Client: A tryptophan, with its broad aromatic ring, sits on a strand at the site I want to bind. The target comes from YchF, a bacterial ribosome-binding ATPase, and my starting design is an 89-residue minibinder.

Target: MLGLISFLTAGEPEVRAWTIRRGTHAVDAAGAIHSDIRRGFIRAETVSYDHFREAGNMAKAKEKGWVRLEGKDYVVQDGDMLLFRFNV

Starting binder: DKKIKKFLSSIYKIIYKRVSDFSEEDPDLEELEEFFEDLKDDTVRELKKFFKKNGLSKESLQDAVYAIIYYLVNLKERLKELIEKRESQ

This is the structural model for those sequences.
């Protein structure tokens, strides 16, 4: 609540929310999932909460052109749906 | 691809068995963290071997590794909750 926000990730079995501080960069948000994802960070495929809610899933958001490719310094917004691409 | 699906199914079965066996050992939180990091390293290594042997793309390997890490993190959190609940009694 005080200075905290959430971002969403899609995966098996379900969508999950992750709590981070307001102002967190995408590369550091990836670290909330696992340090390997932060270490290998390439980009965050991003859909705003409002667009994701309207589209219903990532595939439909992509069809509508609502998926943004954000770099490491992108400041995550509350409710963002993120899919991280990273070097293995 | 039938080969990829069969391989991933075997990986998930192995993960489930190892986590189940581990949980029966009554682990503490430090053991939990170490176990899941070792399991992640082991499974990622096997994924890399399989994908390289079969000439599969870097993008598909990234997808598989992400799915495995995501699954392992969720399993770890569930087991962590059980350990913490037991210790609070």
């Amino acid at each position: 609540m005080l200075g905290l926000i959430s971002f969403l990730t899609a995966g098996e079995p379900e969508v999950r929310a992750w709590t981070i501080r307001r102002g967190t960069h995408a590369v550091d948000a990836a670290g909330a999932i696992h340090s390997d994802i932060r270490r290998g960070f390439i980009r965050a495929e991003t859909v705003s909460y409002d667009h994701f809610r309207e589209a219903g899933n990532m595939a439909k958001a992509k069809e509508k052109g609502w998926v943004r490719l954000e770099g490491k310094d992108y400041v995550v917004q509350d409710g963002d749906m993120l899919l991280f691409r990273f070097n293995v | 691809d039938k080969k990829i699906k069969k391989f991933l199914s075997s990986i998930y079965k192995i993960i489930y068995k190892r986590v189940s066996d581990f949980s029966e050992e009554d682990p503490d939180l430090e053991e939990l963290e170490e176990f899941f990091e070792d399991l992640k390293d082991d499974t990622v290594r096997e994924l890399k071997k399989f994908f390289k042997k079969n000439g599969l793309s870097k993008e598909s390997l990234q997808d598989a590794v992400y799915a495995i890490i995501y699954y392992l993190v969720n399993l770890k959190e569930r087991l962590k909750e059980l350990i913490e609940k037991r210790e609070s009694q």

How do they meet?

Consultant: All the structures and binding effects here are predictions, and none has been measured. The binder's second helix reaches the target's H34, D36 and V88. Its third helix lies across the target's I37, L83, R85 and F86 and extends to T9 and R16, near that tryptophan, W18. Each variant is compared with the baseline, the best design so far.

Client: What does K40R do to the binder's second helix?

Consultant: It is predicted to impair binding. K40 forms a salt bridge with the target's D36. Arginine keeps the charge, but this variant has no reliable modelled placement, so the contacts cannot explain the loss.

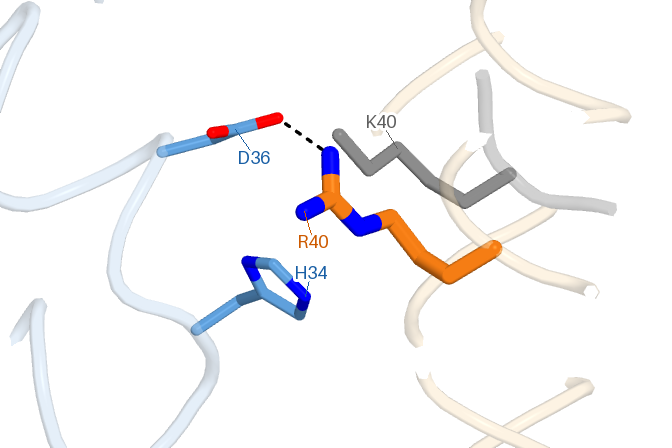
K40R near the target's H34 and D36, with the old side chain gray, the new one orange and target residues blue. Each close-up shows one of several predicted models, with close polar atoms joined by dashes; a bond that most other predictions lack is treated as absent in the text.

Client: And V44I, one turn along?

Consultant: That is predicted to be harmless, with no real gain, so the baseline stays. Valine only grazes the target's V88, and isoleucine just brushes V88 and D36. The binder's E77 also picks up a salt bridge to the target's R16, without lifting the result.

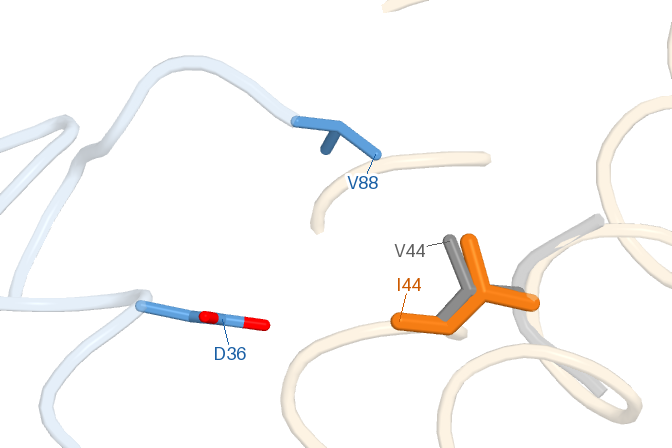
V44I with the target's D36 and V88.

Client: What about V65T, in the third helix?

Consultant: It scores level with the baseline and is not kept. Threonine has valine's branched shape and rests against the same target residues, F86 and V88. The binder's L61 gains contact with V88 as its Q62 loses it. A hydroxyl seems tolerable when the shape is preserved.

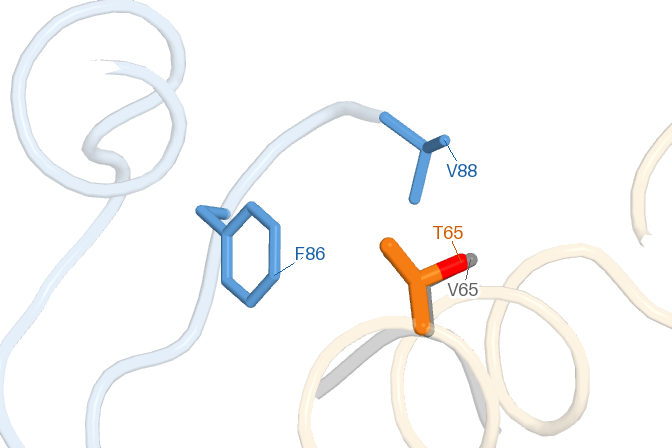
V65T beside the target's F86 and V88.

Client: How does N74E fare?

Consultant: It is computed to be unfavorable. The binder's N74 hydrogen-bonds to the target's R16. Glutamate could in principle pair with arginine, but no dependable pose emerges. The target's E12 and E14 are nearby, so repulsion is a possible cause.

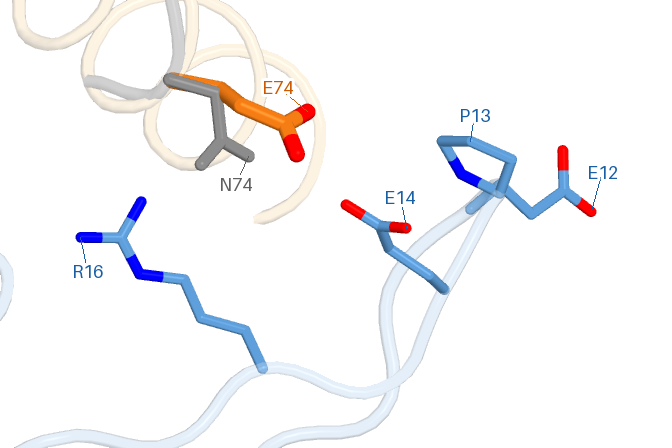
N74E with the target's E12, P13, E14 and R16.

Client: Suppose the binder takes E37Y.

Consultant: That variant is inferior by the score. The glutamate hydrogen-bonds to the target's H34, and tyrosine replaces it with a bulky, uncharged ring. It may be a poor partner for the histidine, though the predicted complex is too uncertain to say.

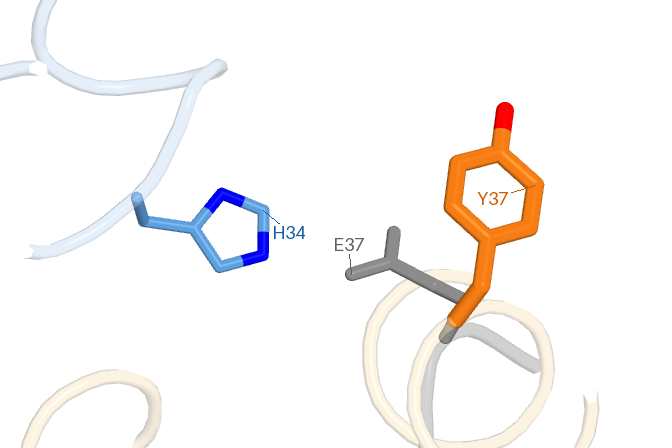
E37Y next to the target's H34.

Client: What happens with Y66Q?

Consultant: The mutation is predicted to improve binding, and it becomes the baseline. Tyrosine in the middle of the third helix lies against the target's I37, L83 and F86, whereas glutamine keeps only F86. Around it, the binder's I69 now reaches the target's I37, and E77 pairs with R16. The binder's Y70 gains the target's I33 while giving up its hydrogen bonds to T9 and its contact with E12. I infer that the slimmer side chain lets the helix settle differently.

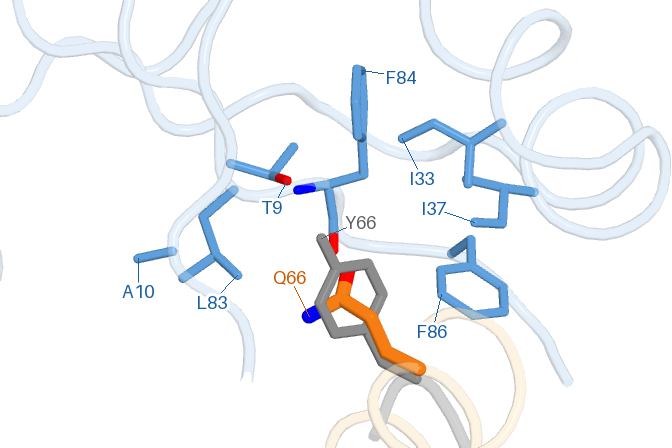
Y66Q among the target's T9, A10, I33, I37, L83, F84 and F86.

Client: With Q66 in place, what about E59D?

Consultant: It is computed to be neutral, and E59 stays. The glutamate only skims the target's R85, and the shorter aspartate has no lasting contact. There seems to be little to lose here in this baseline.

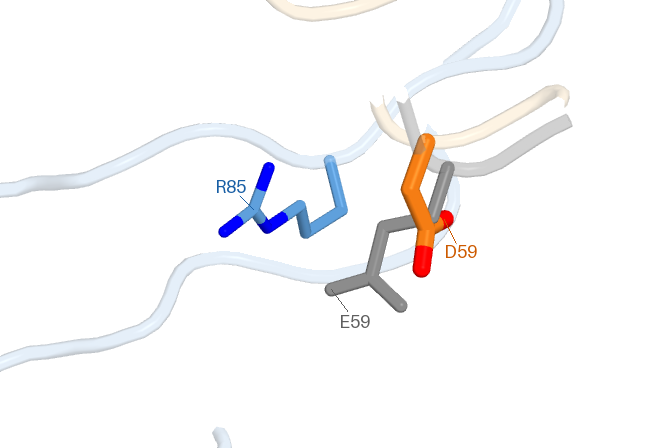
E59D near the target's R85.

Client: And Y70I?

Consultant: This variant scores far above the baseline and replaces it, so we now carry Y66Q+Y70I. Tyrosine touches the target's T9 and I33, while isoleucine sits against T9 and W18. A compact, branched hydrocarbon probably fits beside the tryptophan better than a long ring does.

Elsewhere, the backbone of the binder's E59 gains a hydrogen bond to the target's R85, while Q62 loses contact with V88 and I69 with F86. The gain comes even though the binder's D41 and E59 approach like charges, the target's D36 and E45.

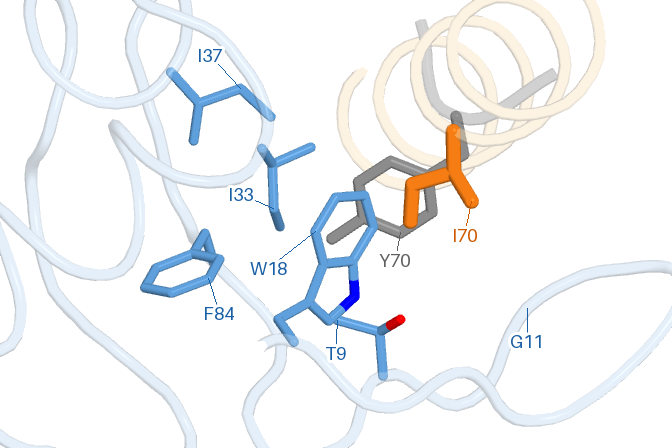
Y70I with the target's T9, G11, W18, I33, I37 and F84.

Client: What does V65D do to that design?

Consultant: It is predicted to be very harmful. The valine nestles against the target's F86 and V88, and with aspartate the binder has no trustworthy placement. Since threonine is tolerated in the starting design, the likely problem is the cost of taking a full charge out of water and pressing it against nonpolar side chains.

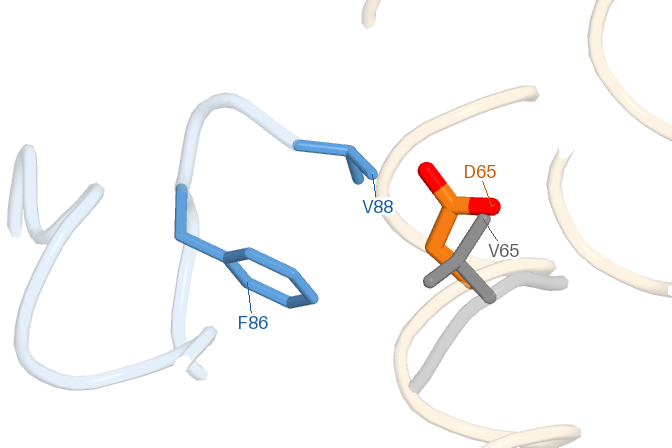
V65D beside the target's F86 and V88.

Client: How about I70A?

Consultant: Alanine scores below the baseline. It still touches the target's W18 but no longer reaches T9, and the binder's N74 loses its hydrogen bond to R16. A methyl group appears too small to fill the space isoleucine occupies.

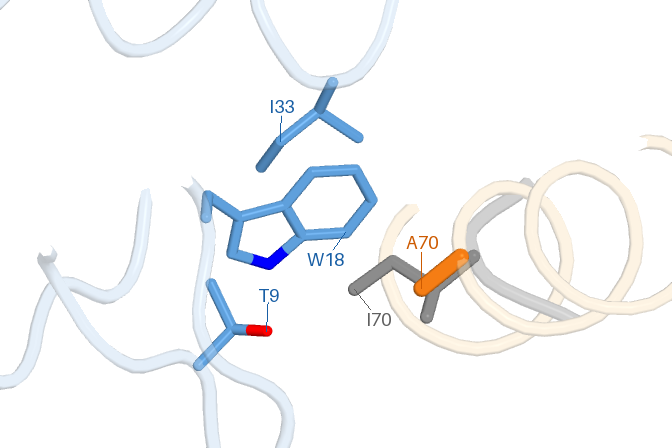
I70A with the target's T9, W18 and I33.

Client: What is K40R like on the Y66Q+Y70I baseline?

Consultant: Here it is predicted to impair binding severely. Arginine keeps lysine's salt bridge to the target's D36, and also leans on H34 and hydrogen-bonds to it. Meanwhile the binder's E37 loses its own hydrogen bond to H34. Arginine may be displacing a more useful partner, which would fit its poorer showing in both backgrounds.

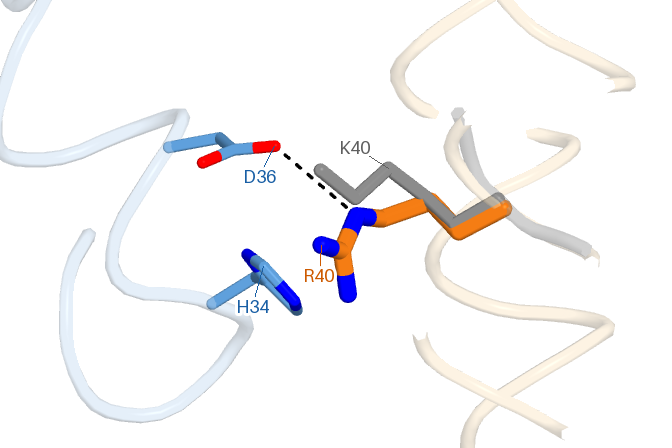
K40R in the Y66Q+Y70I binder, with the target's H34 and D36.

Client: And E77S, farther along the third helix?

Consultant: It is computed to be unfavorable. Glutamate forms a salt bridge with the target's R16, while the short, neutral serine makes no steady contact. That suggests the charge pair contributes in this baseline.

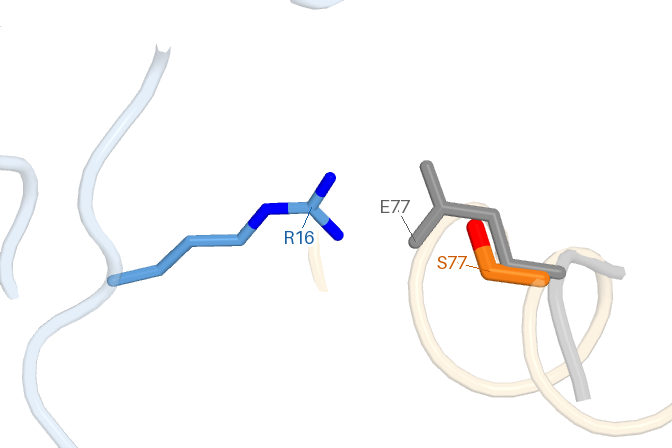
E77S near the target's R16.

Client: What does I70W give?

Consultant: A variant that is far inferior by the score. Isoleucine fits against the target's T9 and W18, but tryptophan yields no convincing pose. Crowding is a reasonable guess. With tyrosine and alanine also behind isoleucine, the position seems to suit a medium-sized side chain.

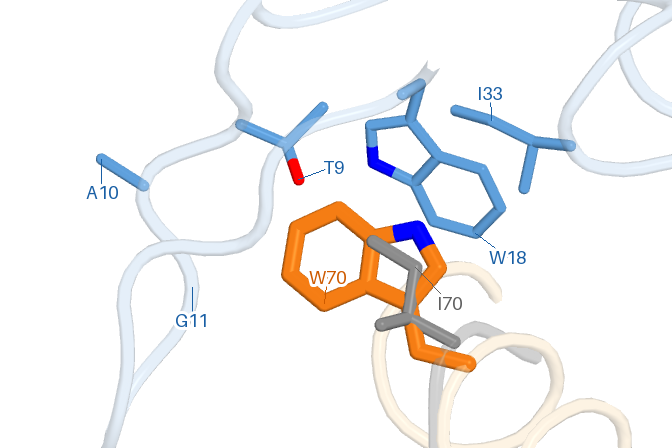
I70W among the target's T9, A10, G11, W18 and I33.

Client: How does V73E compare?

Consultant: It scores far below the baseline. The binder's valine rests on the ring of the target's W18, whereas glutamate makes only glancing contact with R16, W18, I33 and H34. It apparently trades a nonpolar fit for a charge with no firm partner, despite the nearby arginine.

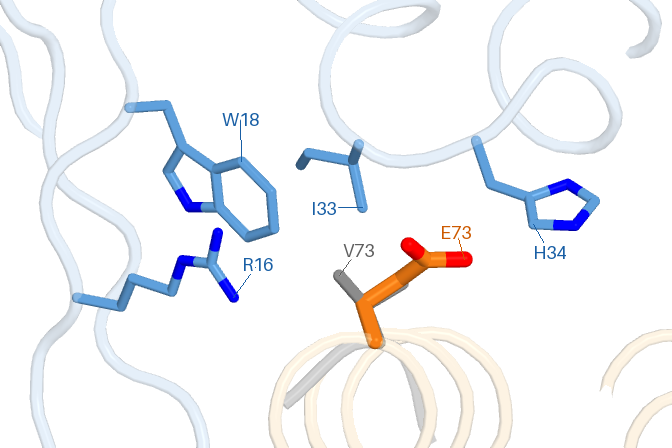
V73E with the target's R16, W18, I33 and H34.

Client: What about I69Y?

Consultant: That mutation is predicted to be harmful. Isoleucine lies against the target's H34 and I37. Tyrosine keeps both, adds contact and a hydrogen bond with D36, and the binder's D41 is no longer close to that like charge. These changes look attractive on paper, so the contacts do not account for the result.

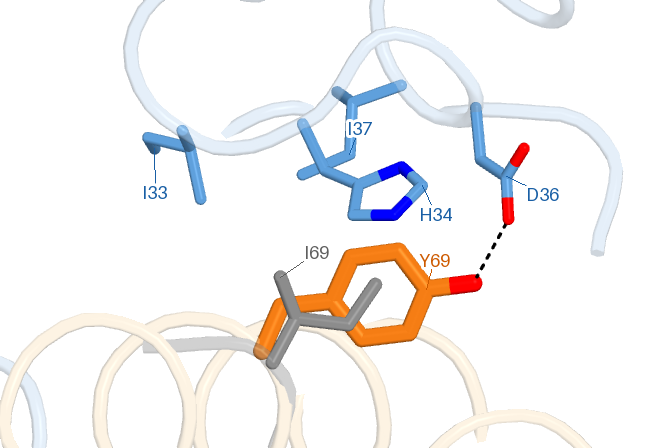
I69Y with the target's I33, H34, D36 and I37.

Client: And Q66Y, restoring the original tyrosine alongside I70?

Consultant: It is inferior by the score. In this baseline, the binder's Q66 touches the target's F84 and F86 and hydrogen-bonds to the F84 backbone. Tyrosine covers I37, L83, F84 and F86 but lacks that bond. The binder's Q62 regains the target's V88, while E59 moves away from E45 and loses its packing and backbone hydrogen bond with R85. Glutamine is favored with either residue at binder position 70, perhaps because the ring alters how the helix sits.

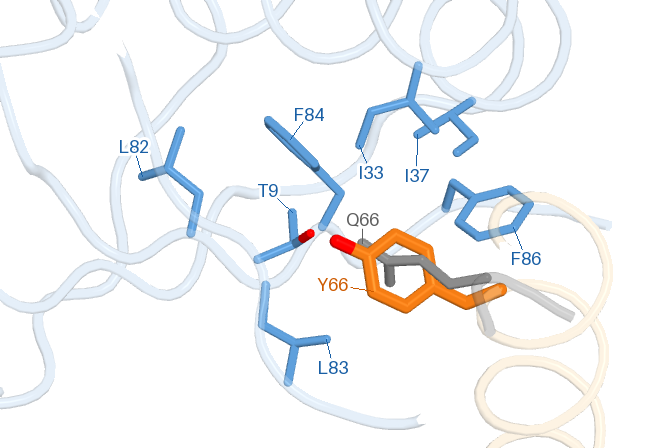
Q66Y among the target's T9, I33, I37, L82, L83, F84 and F86.

Client: Which design comes out best overall?

Consultant: Y66Q+Y70I, which scores far above the start and has a confidently predicted interface.

Final binder: DKKIKKFLSSIYKIIYKRVSDFSEEDPDLEELEEFFEDLKDDTVRELKKFFKKNGLSKESLQDAVQAIIIYLVNLKERLKELIEKRESQ

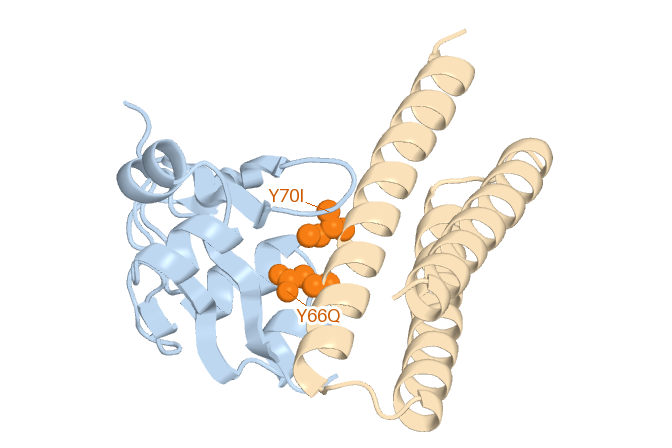
The final complex, with the target pale blue, the binder pale orange and the side chains changed by Y66Q+Y70I as orange spheres.

Client: So what does this target want from a binder?

Consultant: The predictions favor a helix lined with modest nonpolar side chains: V65 against the target's F86 and V88, I69 against H34 and I37, I70 against T9 and W18, and V73 on W18. Among them, they favor glutamine at binder position 66, where it can reach the target's F84 backbone.

Around that core, they favor keeping the binder's E37 for the target's H34, K40 for D36, and N74 and E77 for R16. The binder's Q62 and D63 also engage the target's R85, though neither is varied here. Binder positions 44 and 59 tolerate the conservative swaps tried, as does 65 with threonine.

The changes to avoid in the binder, by these predictions, are acids at 65, 73 or 74, large rings at 37, 66, 69 or 70, alanine at 70, arginine at 40 and loss of the acid at 77. Across the core, fit appears to count for more than added bulk or extra contacts.